# A nanobody against a 3-hydroxyacyl-CoA dehydrogenase family protein

The surface this nanobody covers consists mainly of two helical stretches and the acidic loop between them. It belongs to a 3-hydroxyacyl-CoA dehydrogenase family protein from Lactobacillaceae. All structures and binding effects here are computed, not measured.

Target: MLNTMLTPFLEDAAYLWGNDIVDAPTVDRTWMIGTGAPEGPFGIIDKVGLRTFYSIEQQRVADKPAYQPMLTKIKQMIDQQLLGIETGHGFYTYPDPAYLKPNFLS

Starting nanobody, numbered sequentially: QVQLQESGGGLVQPGGSLRLSCAASGLTDDTVGMGWFRQAPGKEREFVAMITRIKGKTDYADSVKGRFTISRDNGKNTVYLQMDSLKPEDTAVYYCAALRLSVFGGRLSLTWDSWGQGTQVTVSS

Computed backbone of the complex, before any changes:
Amino acid sequence: MLNTMLTPFLEDAAYLWGNDIVDAPTVDRTWMIGTGAPEGPFGIIDKVGLRTFYSIEQQRVADKPAYQPMLTKIKQMIDQQLLGIETGHGFYTYPDPAYLKPNFLS
Amino acid sequence: QVQLQESGGGLVQPGGSLRLSCAASGLTDDTVGMGWFRQAPGKEREFVAMITRIKGKTDYADSVKGRFTISRDNGKNTVYLQMDSLKPEDTAVYYCAALRLSVFGGRLSLTWDSWGQGTQVTVSS
Repeated sequence: MLNTMLTPFLEDAAYLWGNDIVDAPTVDRTWMIGTGAPEGPFGIIDKVGLRTFYSIEQQRVADKPAYQPMLTKIKQMIDQQLLGIETGHGFYTYPDPAYLKPNFLS
Repeated sequence: QVQLQESGGGLVQPGGSLRLSCAASGLTDDTVGMGWFRQAPGKEREFVAMITRIKGKTDYADSVKGRFTISRDNGKNTVYLQMDSLKPEDTAVYYCAALRLSVFGGRLSLTWDSWGQGTQVTVSS
């Protein structure tokens, strides 16, 4: 899995969440329903790791003011040790995240 | 399906105030915001204000900032537009709209795809 190939749609999701337009479960549900994927962007960020995602996005959006709110919010999660699957907590709680539960898509 | 019903329009003098209401039903989890647009005779429909569903974040057209306030009634799916210091230029049909999140062309997309029937606001002396 190449970070460059995955980053644009993760970045779109993080933009919406960072600017308080939508919450993470709503984005993931919409993506999973619309694409048939087994997880959405925020589930993927939890798998990749929030430190890795943050590092990539810092370089990609350094000069784009509209993306700074999501960087700030990701950094706050990192500072709270919400790093994703590796810590058991990120946008979801593992090993039984909400997007795996019955009725998440219904 | 999302259904939106506006109310509260009417005739008011310049400098006056009106409060519009929009009652929504059939909202789904992918309805992420609600807002107001307006259309004056012979002009295109234009954005006025919006409020996001989860965080209540607001945004306004420059022409109404400081005069109009959008708000919502928690738990009743009603959105309000308080219009103060009204000017003749504010005369228009005001439409309530709902913003939907979807996937289009492999990308996340935001679309204003549900609309009310409109309520007339007339500002004249």

## CDR3 and the helices

The first mutant has threonine in place of Leu101 and alanine in place of Leu108. The former leucine lies against target Val22, Val27 and Thr30, the latter against target Asp12, Ala13, Leu16, Val27 and Trp31. The modelled interface deteriorates sharply, and no reliable pose emerges. Smaller side chains probably leave this largely hydrophobic patch underfilled.

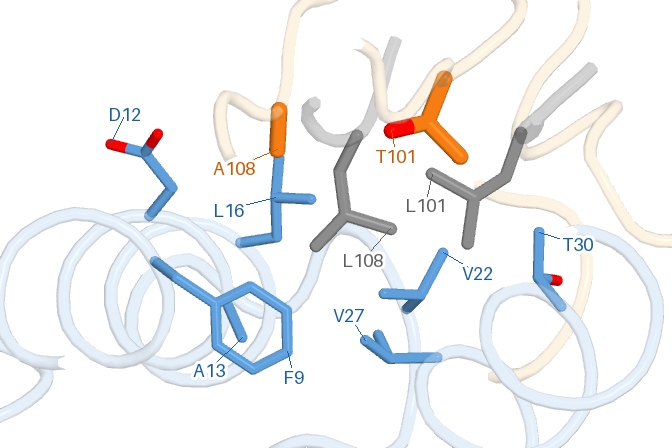
Thr101 and Ala108 near target Leu16 and Val27, with old side chains gray, new ones orange and the target blue. Dashes in these pictures mark polar contacts in a single prediction; the description keeps to bonds found in a majority of the models.

Next come leucine in place of Ile54, isoleucine in place of Val103, alanine in place of Gly106 and phenylalanine in place of Leu110. The originals respectively meet target Asp23, Thr30/Trp31/Gly34, Trp31 (faintly) and Leu16. This is a far poorer predicted binder, with no dependable placement. Added CDR3 bulk may crowd the helices.

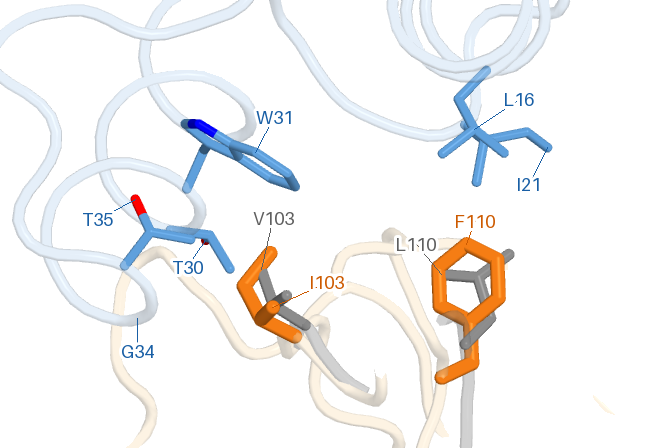
Ile103 and Phe110 with target Leu16, Thr30 and Trp31.

## CDR1, CDR2 and the edges of the site

Lysine in place of Asp29 removes a salt bridge to target Arg29, while serine in place of Gly56 alters a position without stable contacts. The pair is predicted to be advantageous and becomes the baseline. Despite their like charges, binder Lys29 rests against target Arg29. It also packs against target Ser106 and hydrogen-bonds to its backbone, while binder Lys55 gains a salt bridge to target Asp20. Binder Ser56 makes no lasting contact, so lysine's reach is a plausible, unisolated cause.

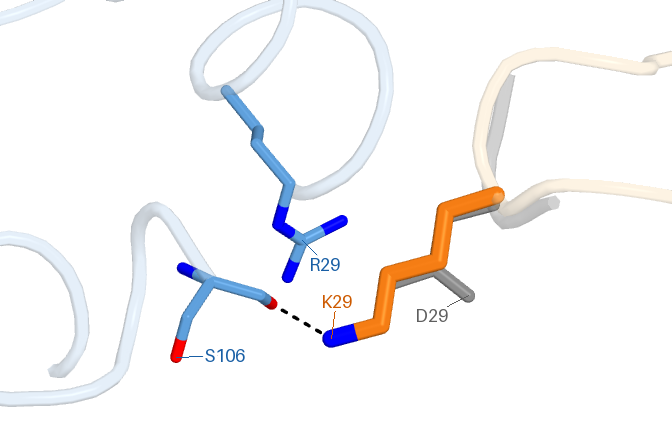
Lysine in place of Asp29, beside target Arg29 and Ser106.

One mutant combines leucine in place of Ile54, threonine in place of Val103, arginine in place of Gly106 and proline in place of Arg107. Ile54 spans target residues 20–23, and Val103 covers target Thr30, Trp31 and Gly34. Gly106 grazes target Phe9 and Trp31, and Arg107 touches target Pro8 and pairs with Asp12. The set is computed to be highly unfavorable. Binder Thr103 retains only target Trp31, the salt bridge disappears, and binder Leu108 leaves target Asp12 and Leu16, suggesting a displaced CDR3.

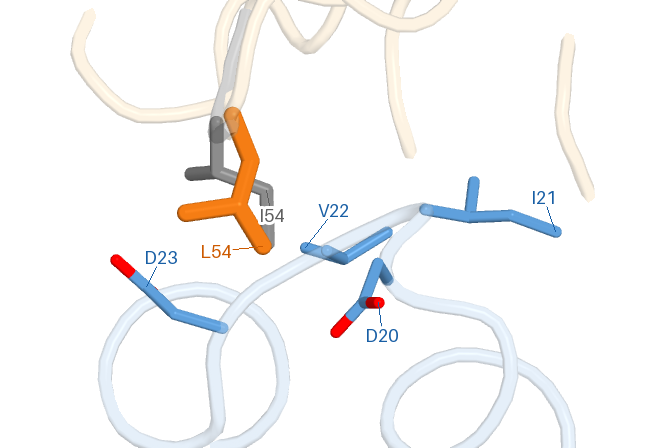
Leucine in place of Ile54, along target Asp20 to Asp23.

Tyrosine in place of Lys57 replaces a hydrogen-bond donor to the target's Asn19 backbone, and glutamine in place of Ser102 changes a residue that brushes target Thr30. The modelled interface deteriorates. Binder Tyr57 leans on target Asp20 and Gln102 remains marginal, perhaps too little to repay the lost bond.

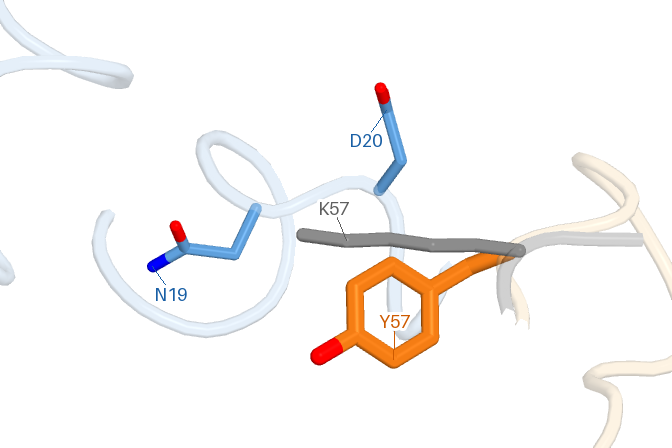
Tyrosine in place of Lys57, near target Asn19 and Asp20.

Arginine in place of Ile54, on the target loop, joins three substitutions facing target Trp31: methionine in place of Val103, isoleucine in place of Gly106 and tyrosine in place of Leu108. The result is a poorer predicted binder. Binder Arg54 forms a salt bridge with target Asp23 but abandons the rest of the loop. Binder Met103 keeps valine's partners, and Tyr108 hydrogen-bonds to the target's Val27 backbone but loses Asp12. The new polar bonds may not offset the lost packing.

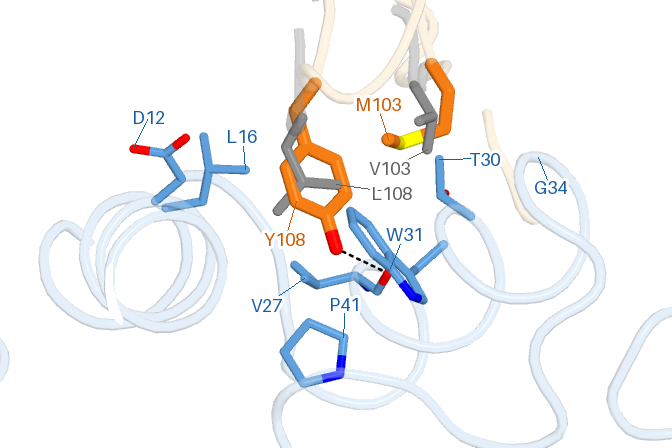
Tyr108 and Met103 among target Val27, Thr30 and Trp31.

Histidine in place of Ser102, which skims target Thr30, accompanies tyrosine in place of Leu110, which rests on target Leu16. Together they are predicted to be severely damaging, leaving the pose uncertain. An aromatic ring may fit poorly at either position.

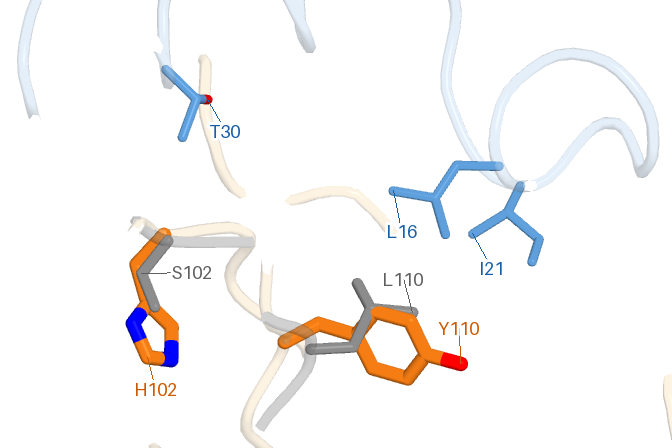
Tyr110 and His102 with target Leu16, Ile21 and Thr30.

Another mutant carries aspartate in place of Lys29, threonine in place of Ile54, tyrosine in place of Lys57 and arginine in place of Gly106. The originals respectively touch target Arg29/Ser106, the loop, Asn19 and, lightly, Phe9/Trp31. The modelled interface deteriorates greatly. Binder Asp29 makes only glancing contacts, Thr54 trades broad packing for a hydrogen bond to the target's Asp20 backbone, and Lys55 loses its salt bridge. New contacts from binder residues 52, 53, 56 and 57 suggest that CDR2 shifts.

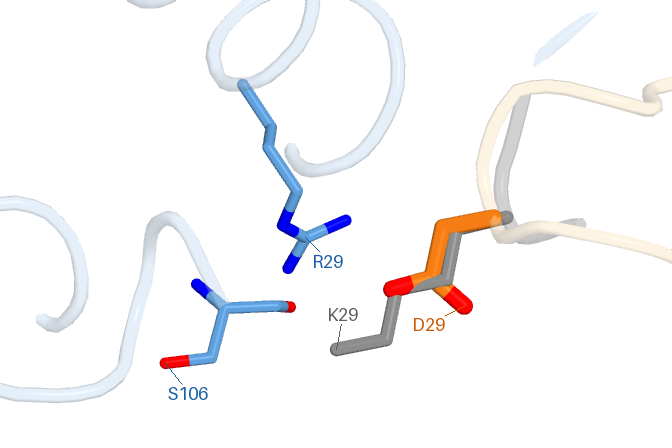
Aspartate in place of Lys29, with target Arg29 and Ser106.

## Around the acidic loop

Alanine in place of Thr52 and methionine in place of Lys55 join tyrosine in place of Lys57 and glutamine in place of Ser102. Thr52 grazes target Asp20 and Ile21, Lys55 pairs with target Asp20 near like-charged Lys73, Lys57 bonds to target Asn19, and Ser102 brushes target Thr30. This combination is computed to be favorable and becomes the baseline.

Binder Met55 stretches along target residues 20–23, while Ala52 and Tyr57 pack on target Ile21. Target Asp20 hydrogen-bonds to binder Ser56 and, backbone to backbone, to Tyr57. Binder Leu101 and Leu108 lose target Val22 and Leu16, respectively. Since Tyr57 and Gln102 were unfavorable as a pair, Ala52, Met55 or both make the difference, perhaps by seating CDR2 more closely.

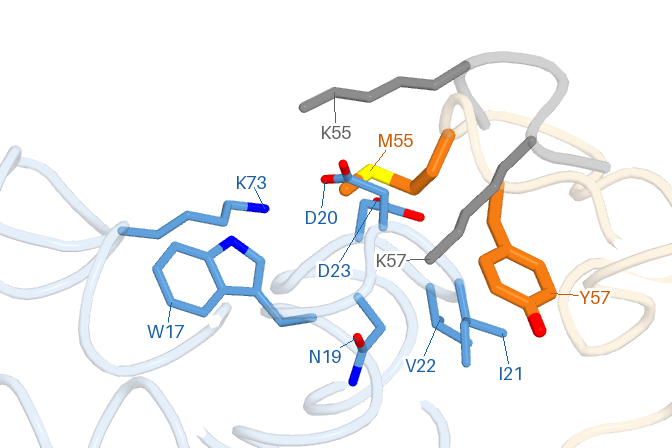
Met55 and Tyr57 along target Asp20 to Asp23.

The next substitutions are arginine in place of Asp30, phenylalanine in place of Ala52, leucine in place of Ile54 and glutamine in place of Leu101. The old residues respectively meet target Thr30 (faintly), Ile21, Asp23/Thr26 (faintly) and Val27/Thr30. This mutant is a much poorer predicted binder, without a trustworthy pose. Bulk at 52 or polarity at 101 could be responsible.

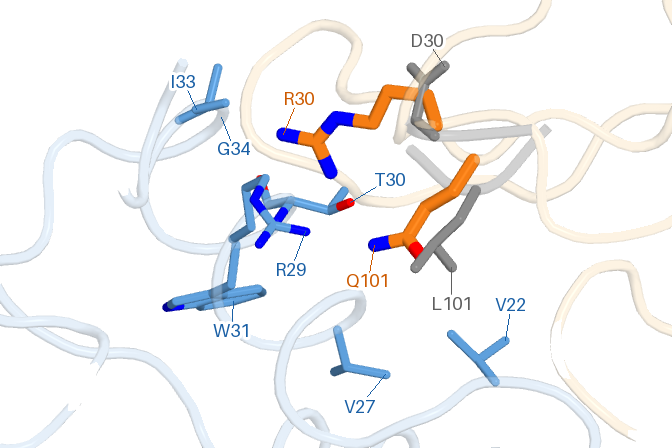
Gln101 and Arg30 overlaid on the baseline pose, near target Val27, Arg29 and Thr30.

## In and behind the binding loops

Isoleucine in place of Thr31, leucine in place of Met34, lysine in place of Arg100 and leucine in place of Ser109 all alter binder residues lacking stable target contact. The modelled interface improves, and all four enter the baseline. None of the replacements holds a contact either, though binder Leu108 gains a backbone hydrogen bond with target Asp12 and loses Val27. The contacts do not explain the gain, which might reflect better-supported loops.

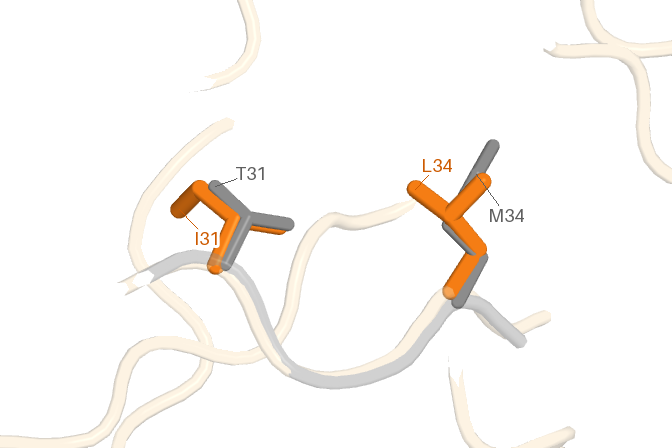
Isoleucine in place of Thr31 and leucine in place of Met34, with no target residue nearby.

Glycine in place of Ala52 removes a methyl group from beside target Ile21, and threonine in place of Arg107 removes the partner of target Pro8 and Asp12. The pair is computed to be strongly unfavorable and cannot be placed reliably. Threonine cannot form the salt bridge, and glycine may loosen CDR2.

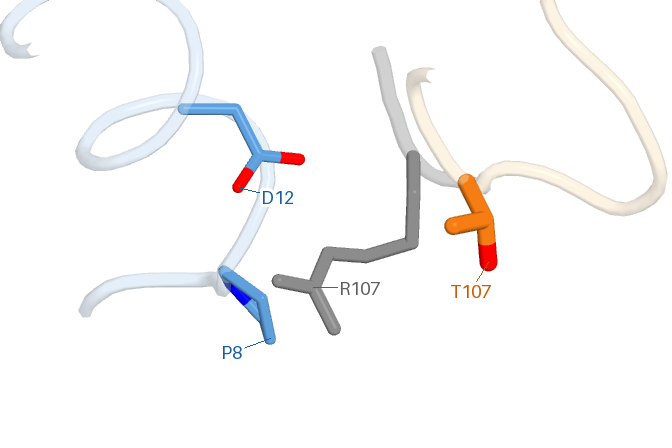
Threonine in place of Arg107, overlaid on the baseline pose near target Pro8 and Asp12.

## The helical face and its flanks

Isoleucine in place of Lys29, the partner of target Arg29 and Ser106, comes with methionine in place of Leu101, glycine in place of Leu108 and proline in place of Leu110. These leucines cover target Val27/Thr30, Asp12/Ala13/Trp31 and Leu16, respectively. The modelled interface deteriorates badly, with no settled pose. Glycine and proline probably strip away packing and distort CDR3.

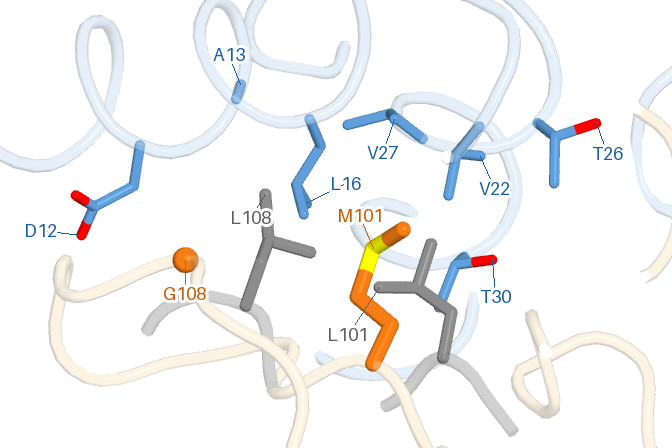
Met101 and Gly108 facing target Ala13, Val27 and Thr30.

The same leucines change again, with arginine in place of Leu101, proline in place of Leu108 and tyrosine in place of Leu110, alongside asparagine in place of Gly106, which skims target Phe9 and Trp31. The set is predicted to be very damaging, and its placement is unclear. Arginine may bury a charge, while proline restricts the backbone.

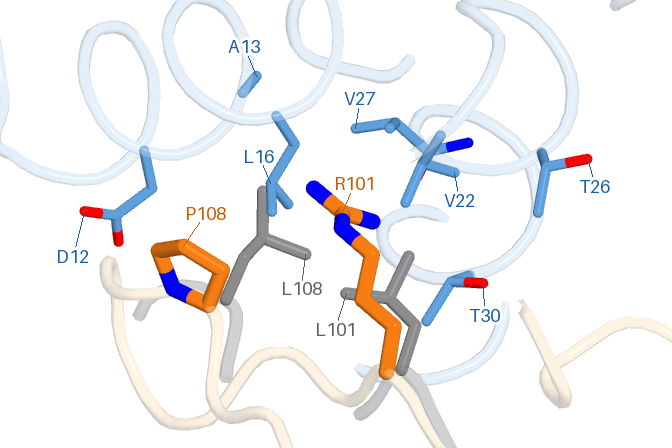
Pro108 and Arg101 overlaid on the baseline pose, near target Asp12 and Val27.

Proline in place of Val32, which touches target Val22, joins arginine in place of Leu101, isoleucine in place of Val103 and serine in place of Gly106, all near target Thr30 or Trp31. A far poorer predicted binder results, lacking a convincing pose. Charge or crowding against the helix is a possible cause.

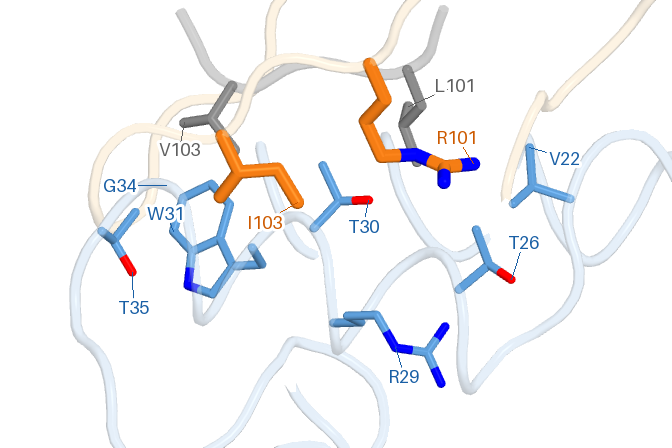
Arg101 and Ile103 overlaid on the baseline pose, near target Thr30 and Trp31.

Lysine in place of Tyr57, the partner of target Asp20 and Ile21, accompanies isoleucine in place of Val103, histidine in place of Arg107 and arginine in place of Leu108, whose originals contact target Trp31, Asp12 or both. These are computed to be deeply unfavorable, with no dependable pose. Histidine likely forfeits the salt bridge, and arginine puts charge into a nonpolar patch.

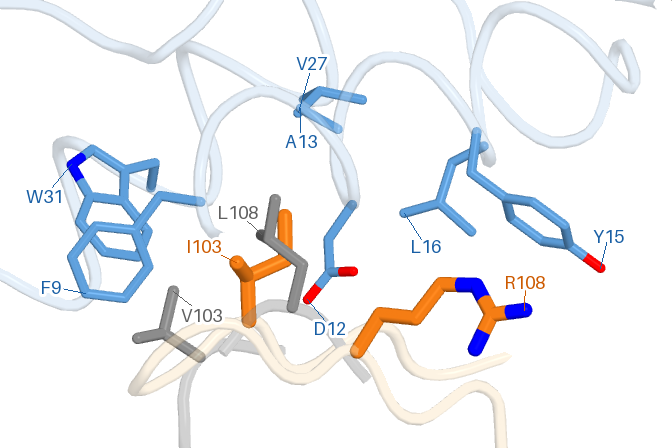
Arg108 and Ile103 near target Asp12, Leu16 and Trp31.

A further mutant has asparagine in place of Lys29, asparagine in place of Met55, lysine in place of Ser56 and tyrosine in place of Leu108. The originals respectively engage target Arg29/Ser106, the loop, Asp20 and Asp12/Ala13/Trp31. The modelled interface deteriorates steeply, and the pose is unresolved. The short asparagines may fail to reach their partners.

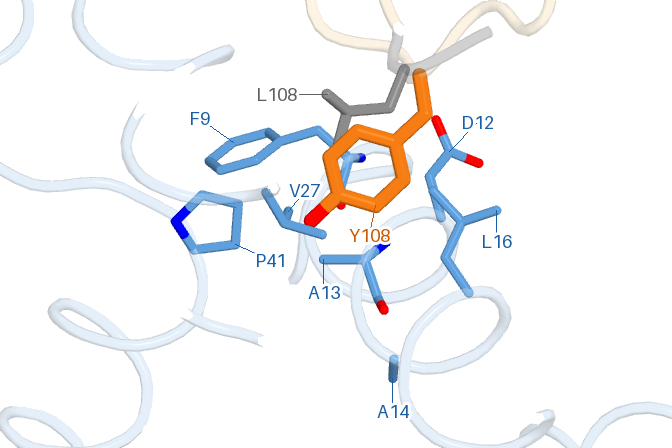
Tyrosine in place of Leu108, overlaid on the baseline pose near target Asp12, Ala13 and Leu16.

Aspartate in place of Lys29 and lysine in place of Met55 restore the starting residues facing target Ser106 and the loop. The reversal is predicted to be damaging. Binder Lys55 keeps methionine's packing partners, but Asp29 only brushes target Thr26 and Ser106, and Tyr57 loses its backbone bond to target Asp20. The missing hydrogen bonds probably contribute.

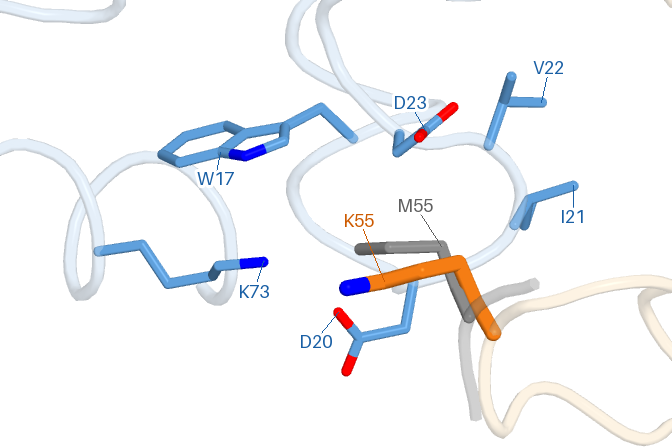
Lysine in place of Met55, with target Asp20 to Asp23 and Lys73.

## What the target asks of a binder

The best design is the baseline that introduced Ile31, Leu34, Lys100 and Leu109, and it also carries Lys29, Ala52, Met55, Ser56, Tyr57 and Gln102. It is a far better predicted binder than the start, with a confidently modelled interface.

Final sequence: QVQLQESGGGLVQPGGSLRLSCAASGLTKDIVGLGWFRQAPGKEREFVAMIARIMSYTDYADSVKGRFTISRDNGKNTVYLQMDSLKPEDTAVYYCAALKLQVFGGRLLLTWDSWGQGTQVTVSS

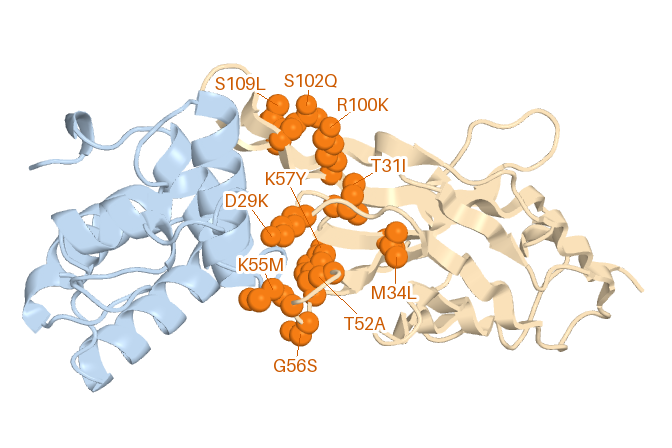
The final complex, with the target pale blue, the binder pale orange and changed side chains as orange spheres.

On the helices, the predictions favor moderate-sized aliphatic side chains: binder Leu101 on target Val27 and Thr30, Val103 and Leu108 around target Trp31, and Leu110 on target Leu16. Binder Arg107 supplies the positive charge for target Asp12.

Along the acidic loop, they favor packing and hydrogen bonds, from binder Val32, a small Ala52, Ile54, a long neutral Met55, Ser56 and Tyr57. At the edge, they favor binder Lys29 reaching target Ser106 over an aspartate facing target Arg29.

The predictions discourage charged, aromatic, tiny or proline replacements for the aliphatic CDR3 contacts, and any side chain at binder Gly106. Because every mutant combines substitutions, these preferences are inferred from groups and do not isolate any single position.